# Reading a nanobody interface with a Staphylococcus transcription regulator

The target is a transcription regulator from Staphylococcus, or possibly one domain of it: MCKAEINGIMNEYNVYQSKVIVAESYLIDHNKVEIGKIYKLNDGSEQFFKVERLKGVFAWGFRINSAEPEEGLPLALLKI

The starting binder is a nanobody (VHH) of 126 residues: QVQLVESGGGLVQAGDSLRLSCAASGRTSSNAVMGWFRQALGKEREFVAVIDLSNDDTYYTDSVKGRFTISRDNAKNTVYLQMNSLKPEDTAVYYCARKDYYKDPYTGEHKSETYWGQGTQVTVSS

Here is the predicted structure of the unmutated complex.
Amino acid sequence: MCKAEINGIMNEYNVYQSKVIVAESYLIDHNKVEIGKIYKLNDGSEQFFKVERLKGVFAWGFRINSAEPEEGLPLALLKI
Amino acid sequence: QVQLVESGGGLVQAGDSLRLSCAASGRTSSNAVMGWFRQALGKEREFVAVIDLSNDDTYYTDSVKGRFTISRDNAKNTVYLQMNSLKPEDTAVYYCARKDYYKDPYTGEHKSETYWGQGTQVTVSS
Repeated sequence: MCKAEINGIMNEYNVYQSKVIVAESYLIDHNKVEIGKIYKLNDGSEQFFKVERLKGVFAWGFRINSAEPEEGLPLALLKI
Repeated sequence: QVQLVESGGGLVQAGDSLRLSCAASGRTSSNAVMGWFRQALGKEREFVAVIDLSNDDTYYTDSVKGRFTISRDNAKNTVYLQMNSLKPEDTAVYYCARKDYYKDPYTGEHKSETYWGQGTQVTVSS
């Protein structure tokens, strides 16, 4: 199996897992996520995310470990 | 703007303790986080610890949990990192960092600004 074929399989797997995480976020009790609080991410990255606002099944805020602009993450990515 | 000055680094032996300090001057905001990153020679800068200045909640990378404690003194605008049970793997330049969060008054956009200190060397010999 060449490197391009392996990368293609991994990309499809990652898209599927992203859809699963968004679907799982519909099961999260919105009231258990606190605005202004910092959460560890459930993606193995050792990153922390400060929640500034909630919109649907997404938490909008900032990663503490980077200078990236505000982003929306599915609630299931937060280690509550 | 905000200026950060680190102090307290040095050369110690494995098992020793050190206390780093970071004094912030300039504009202060209650919606901010402040803490420490480190960079070992030839490696990428990594997160160590942060304290949320609005509520004193603390967060640590896994490799330092139970050994390092972050704290602050509001009266002095200073954040501390107590580093106990130091290991050679903790050898790095330690950078103080501060991230302020705000809402742009003209656009309504949520923004942040990040400030860095110049670093203090911590060397842990075996």

All structures here, and every change in binding, are predicted by computation and have not been confirmed by measurement. Numbering runs sequentially along each chain, with no antibody scheme, and mutations are always in the binder.

The site is a surface of strands and adjoining loops. Hydrophobic target residues I38, F48, F62 and I64 lie among charged ones, including K37, K40, E46, K50 and E52.

The starting nanobody covers target I38, F48 and I64 with CDR2, and reaches target K50, F62 and the loop from I64 to S66 with CDR3. CDR1 touches target K50 and I64. The framework also takes part, with binder F37 against target N65, binder F47 against target F48, and polar contacts to target K40 and E46.

## CDR2 and the hydrophobic surface

The V50T+Y59F variant, set against the starting design, is a stronger binder in the prediction. Binder V50 rests on target I64, while the similarly sized but more polar threonine has no steady contact in this model. Binder F59 covers target I38 and F48, as the tyrosine does. Dropping a hydroxyl may suit that nonpolar patch, but the two CDR2 mutations cannot be credited separately. Both are carried forward in the running best.

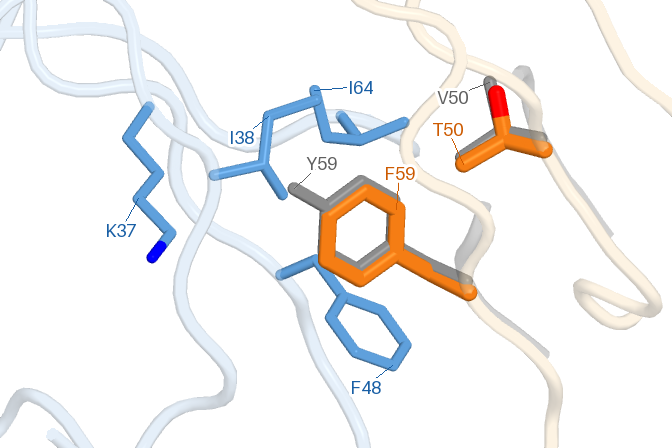
Y59F and V50T near target K37, I38, F48 and I64, with old side chains in gray, new ones in orange and target residues in blue. In every panel, a dashed line is a polar contact in that particular model; a bond that most other predictions lack is treated as absent in the text.

## CDR3 against target K50 and F62

With Y101A, the predicted affinity falls sharply. The ring of binder Y101, in CDR3, lies against target K50 and F62. An aromatic ring can pack with both a phenylalanine and the hydrocarbon stem of a lysine, and the methyl of alanine is probably too small to replace it. The variant cannot be placed reliably on the target and is dropped.

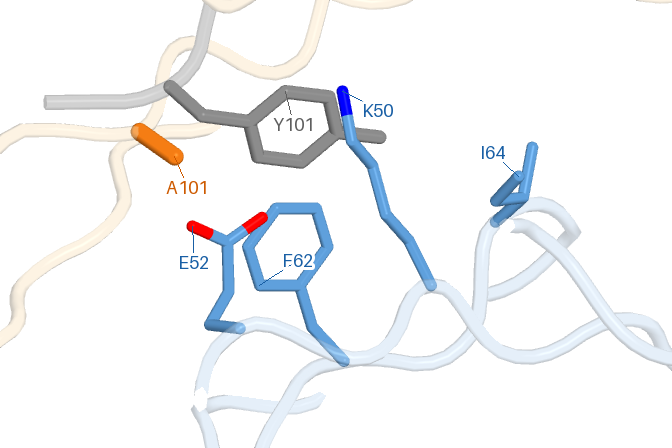
Y101A beside target K50, E52, F62 and I64.

Consider V33I+D57R+Y101A: computed affinity is much worse. Before mutation, binder V33 in CDR1 contacts target I64, and binder D57 in CDR2 only grazes target K37. No dependable complex emerges to show the new contacts. Losing the ring at 101 is harmful enough alone, so we learn only that the other two mutations fail to rescue it.

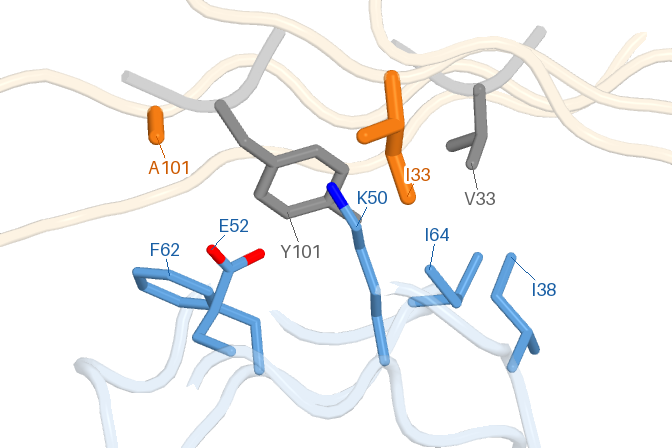
V33I and Y101A with target I38, K50, E52, F62 and I64.

The Y101F variant is predicted to form a much tighter complex than the running best, and takes its place. Phenylalanine keeps the contacts with target K50 and F62, and differs from tyrosine only in lacking the hydroxyl. The unchanged partners do not explain so large a gain. One possibility is that the hydroxyl must shed water on binding without finding a good hydrogen bond in return.

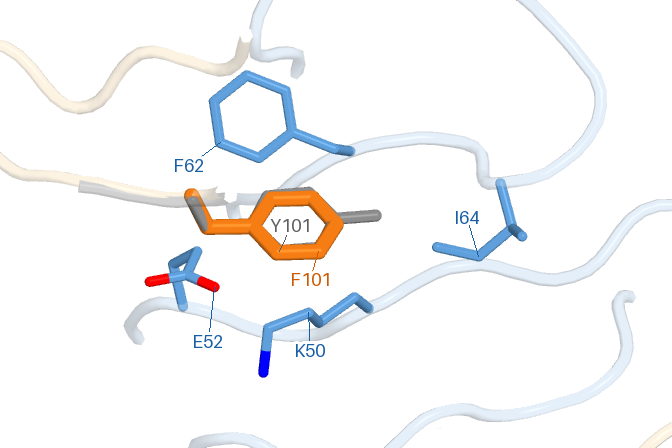
Y101F beside target K50, E52, F62 and I64.

In the model, N31Q+D52E+F101H makes the binder far less sticky toward the target. Binder N31 in CDR1 hydrogen-bonds to target K50, and binder D52 in CDR2 lies against target I38; each grows by one carbon. Histidine puts a smaller, more polar ring where F101 meets target K50 and F62. That could weaken the packing, but with three mutations and no trustworthy structure, the cause stays open.

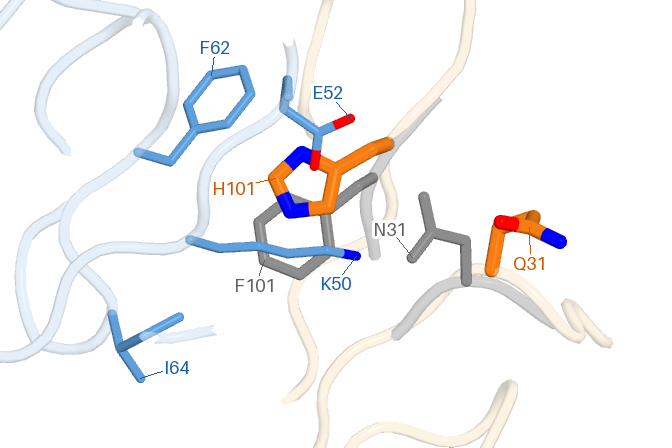
F101H and N31Q near target K50, E52, F62 and I64.

## CDR3 and the target loop around S66

The K103R+E109D+T114D variant is a stronger predicted binder than the running best. None of these CDR3 residues has a steady target contact beforehand. R103 and D109 keep their charges and still have none, while D114 adds a negative charge and just brushes target S66 and A67. Such sparse contacts do not account for the gain, which might involve loop shape or electrostatics. All three mutations join the running best.

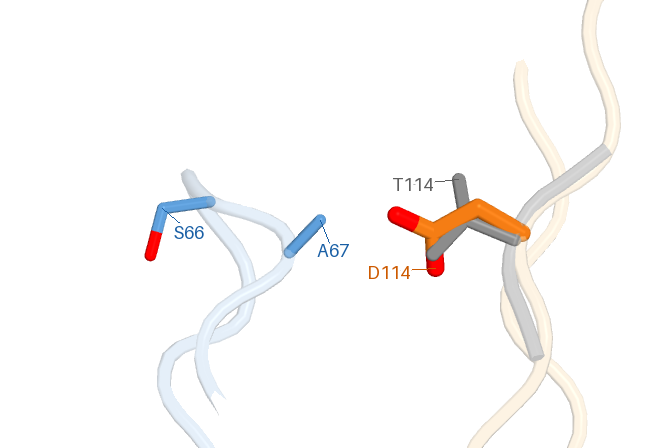
T114D near target S66 and A67.

With M34T+S112Y, modelled affinity stays about where it was. Binder position 34 in CDR1 has no steady target contact as either residue. In CDR3, S112 touches target F62, and tyrosine keeps that contact while also packing against target A67 and E68 and hydrogen-bonding to their backbone. However, binder H110 loses its contact with target E70. Gains and losses may cancel, and neither mutation is kept.

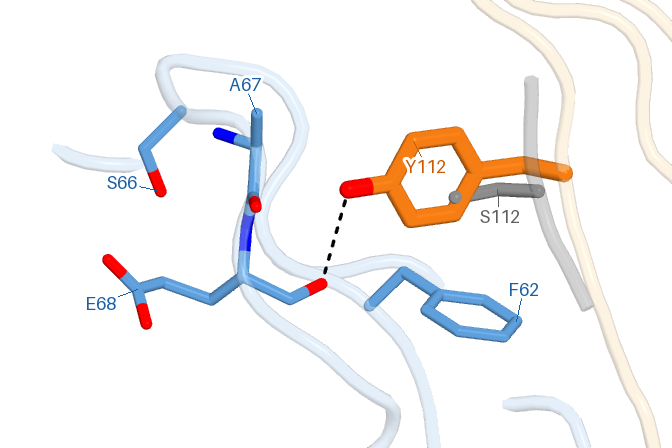
S112Y with target F62, S66, A67 and E68.

## CDR2 and CDR3 across the strands

For D52P+F101Y, predicted affinity is greatly reduced. Proline replaces the binder aspartate beside target I38 and may constrain the CDR2 backbone, while tyrosine returns a hydroxyl to the ring that meets target K50 and F62. The binding arrangement becomes uncertain. The loss agrees with the earlier preference for F101, though proline may add its own cost.

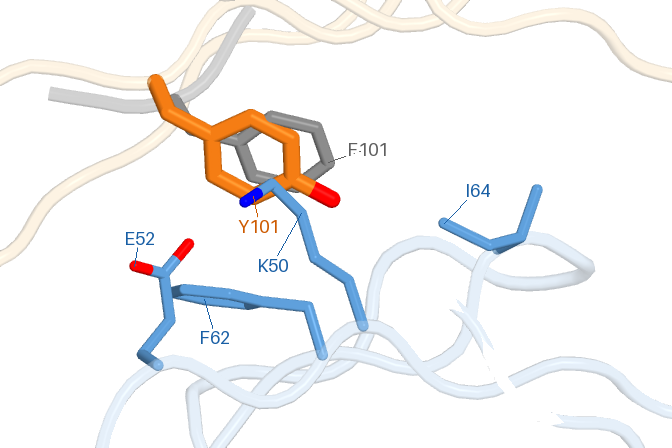
F101Y near target K50, E52, F62 and I64, with the variant laid onto the earlier design's pose.

The F59Y+F101Y variant is expected to bind far less tightly than the running best. Hydroxyls return to both the ring over target I38 and F48 and the ring over target K50 and F62, and no reliable complex results. The starting design does have a modelled interface with both tyrosines, so they are not simply too large to fit. A preference for nonpolar rings is plausible, although only position 101 has shown it in isolation.

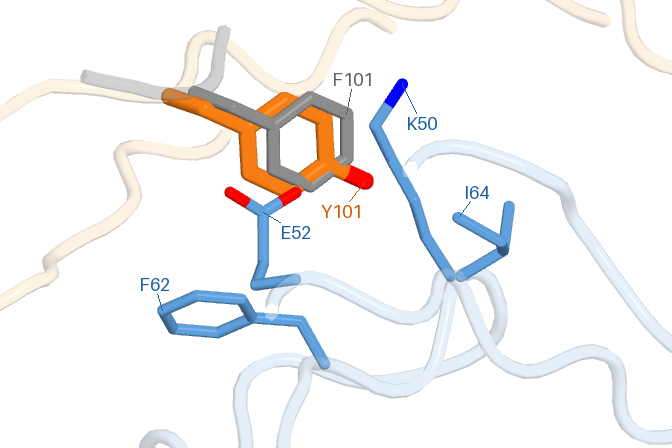
F101Y beside target K50, E52, F62 and I64.

M34T+S112Y+E113D leaves the binder about as sticky as the running best in the prediction. Binder Y112 again adds packing and backbone hydrogen bonds with target A67 and E68, and binder H110 again parts from target E70. Positions 34 and 113, the latter in CDR3, make no steady contact before or after. Shortening the neighboring acid does not turn the tyrosine's extra reach into an advantage, and the running best stands.

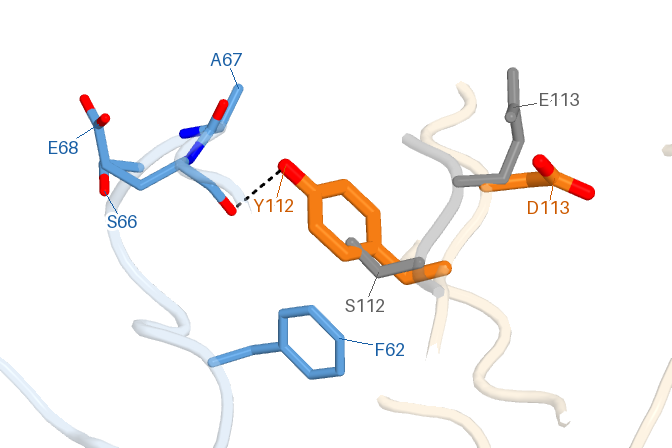
S112Y and E113D with target F62, S66, A67 and E68.

The D52G+F101I variant, set against the running best, is a much weaker predicted binder. Glycine gives up most of the contact with target I38, while isoleucine still meets target K50 and F62 and also reaches target E52. Binder N31 gains hydrogen bonds to target K50 and E52, and binder V33 gains contact with target I38, but framework D62 loses its packing and backbone hydrogen bond with target E46. The new contacts evidently do not compensate. A branched side chain may replace a flat ring poorly, or glycine may loosen CDR2.

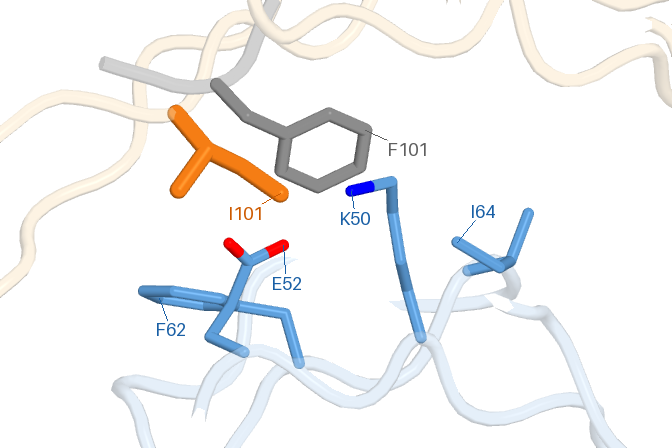
F101I beside target K50, E52, F62 and I64.

## The flanks of CDR3, around positions 99 and 112

With K99S+S112V, computed affinity falls steeply. Binder K99 in CDR3 does two jobs, lying against target I64 and hydrogen-bonding to the backbone of target S66. Serine is probably too short to do both. Valine meanwhile replaces the small polar side chain beside target F62 with a branched nonpolar one. Without a credible bound structure, the effects cannot be separated.

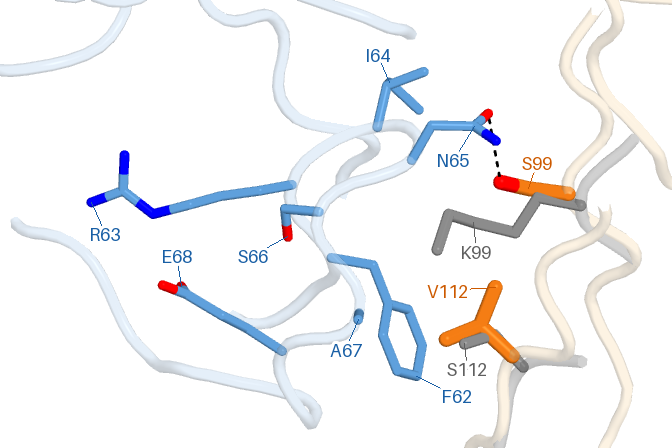
K99S and S112V along target residues F62 to E68.

Consider S112V+D114A: predicted affinity worsens. Valine retains the serine's contact with target F62, while alanine loses the light touch on target S66 and A67. Binder K99 trades its packing on target I64 for hydrogen bonds to the backbone of target R63 and I64. Binder H110 loses target E70, and binder N31 gains a hydrogen bond to target K50. This suggests a less favorable seating of CDR3, which either mutation could cause.

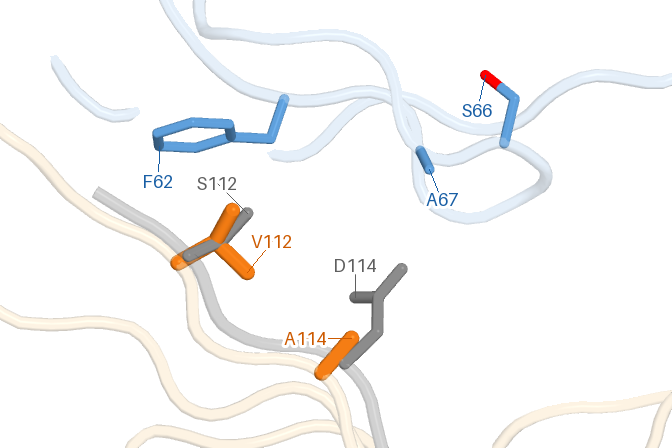
S112V and D114A near target F62, S66 and A67.

The complex with the D52R+S112P variant is modelled as far less tight than with the running best. Arginine brings bulk and a reversed charge to the position beside target I38, in a region that includes target K37 and K50. Proline restricts the backbone where binder S112 meets target F62. Repulsion and loop distortion are both reasonable guesses, but the variant's placement is too uncertain to check either.

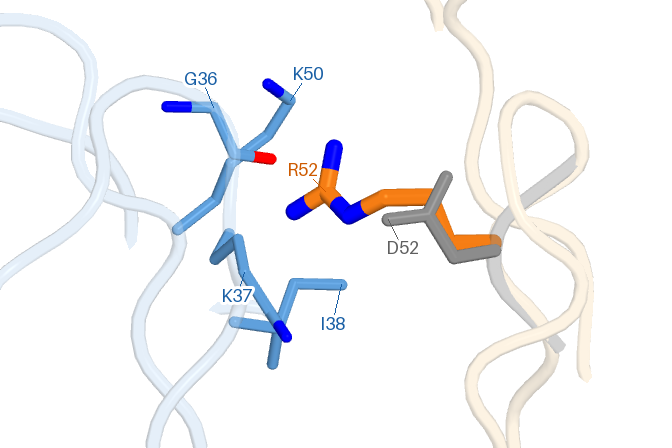
D52R near target G36, K37, I38 and K50, with the variant laid onto the earlier design's pose.

K99R+K111N is predicted to make the binder much less sticky. Arginine keeps the hydrogen bond to the backbone of target S66 and adds one to that of target R63, but loses the packing on target I64. Binder position 111, also in CDR3, only skims target F62 as either residue, and framework D62 loses its backbone hydrogen bond with target E46. The fit of lysine against I64 may matter beyond its charge, though K111N could share the blame.

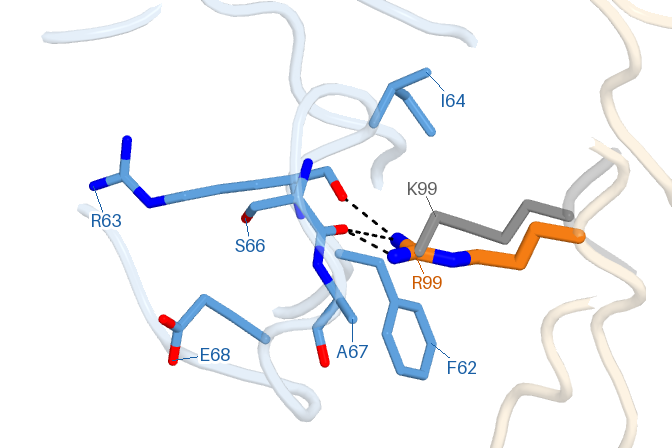
K99R with target F62, R63, I64, S66, A67 and E68.

## The target's I38 and F48 patch, and the interface rim

The F59L variant is a far weaker binder than the running best in the prediction. Binder F59 spans target I38 and F48, whereas the leucine variant has no well-defined position on the target. Because this mutation comes alone, the loss belongs to position 59. Leucine is also hydrophobic, so the patch seems to need the reach or flat face of a ring.

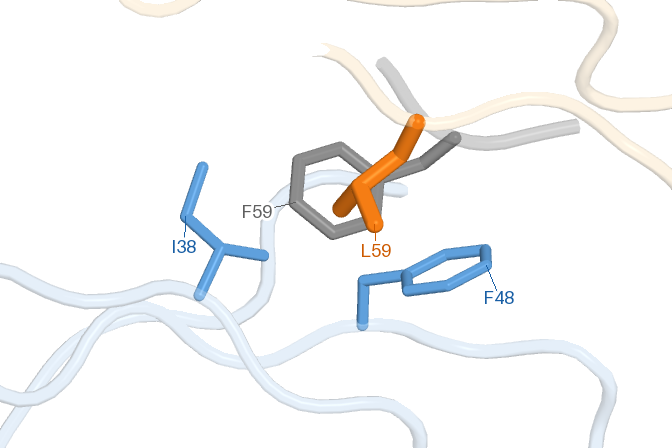
F59L beside target I38 and F48.

With D57Y+F59W+F101W, expected affinity drops greatly. In the running best, binder D57 forms a salt bridge with target K37, which tyrosine cannot maintain. The tryptophans enlarge both rings, one facing target I38 and F48 and the other target K50 and F62. Crowding and the lost charge pair could each contribute, but there is no reliable complex to tell them apart.

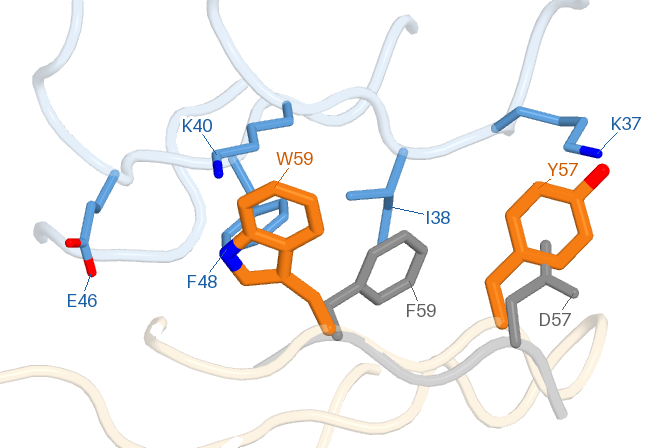
F59W and D57Y near target K37, I38, K40, E46 and F48, with the variant laid onto the earlier design's pose.

For E113D, predicted affinity is essentially maintained. Neither acid makes steady contact with the target, although neighboring binder D114 now settles against target A67. A small change that keeps the charge appears tolerated here, as it does alongside M34T+S112Y. It is not carried forward.

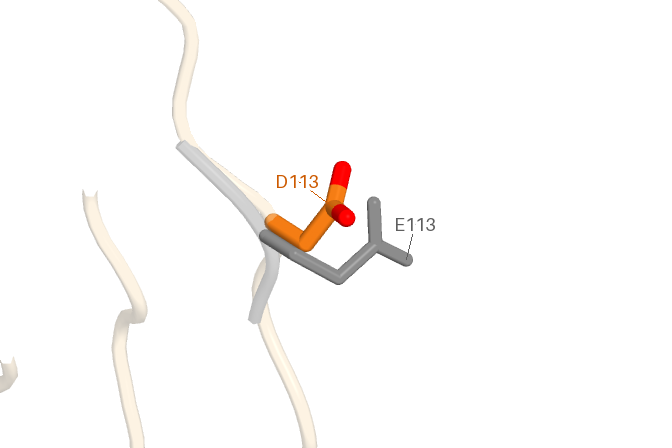
E113D, with no target residue close enough to be drawn.

## What this target wants from a binder

The best design overall carries V50T+Y59F+Y101F+K103R+E109D+T114D: QVQLVESGGGLVQAGDSLRLSCAASGRTSSNAVMGWFRQALGKEREFVATIDLSNDDTFYTDSVKGRFTISRDNAKNTVYLQMNSLKPEDTAVYYCARKDFYRDPYTGDHKSEDYWGQGTQVTVSS

It is predicted to bind far better than the starting nanobody, with moderate confidence in the modelled interface.

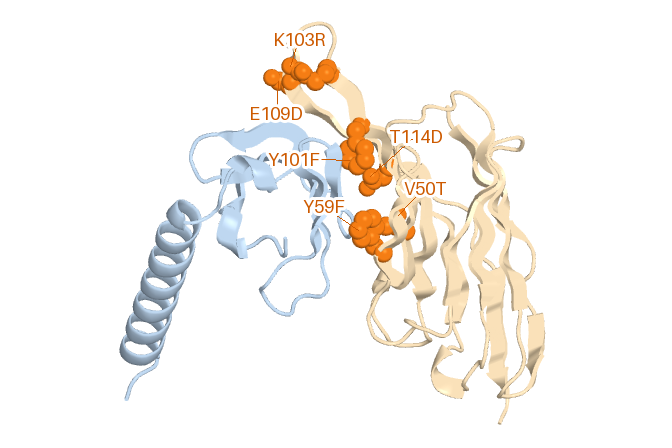
The whole final complex, with the target in pale blue, the binder in pale orange and side chains that differ from the start as orange spheres.

The predictions favor two phenylalanines on the binder: F101 against target K50 and F62, and F59 against target I38 and F48. Single mutations support phenylalanine over tyrosine or alanine at 101, and over leucine at 59. Histidine and isoleucine at 101, and tryptophan at both positions, fare poorly but appear only alongside other mutations.

Around target I64, the favored design has binder V33, T50 (which does make contact in the final model) and K99, whose long side chain also suits a hydrogen bond to the backbone of target S66. Binder H110 and S112 help cover target F62. At 112, serine suffices and tyrosine brings no evident benefit, while variants containing valine or proline lose predicted affinity.

Polar residues complete the interface. Binder D57 and D62 form salt bridges with target K37 and K40 respectively, binder T61 hydrogen-bonds to target E46, and binder D52 rests on target I38. Every variant replacing binder D52, D57 or K99 does much worse, though none isolates those positions.

The predictions therefore favor keeping these residues and the framework contacts, and avoiding smaller, larger or more polar replacements for the two rings. Added contacts alone are a poor guide, since several variants gain hydrogen bonds with no rise in predicted affinity.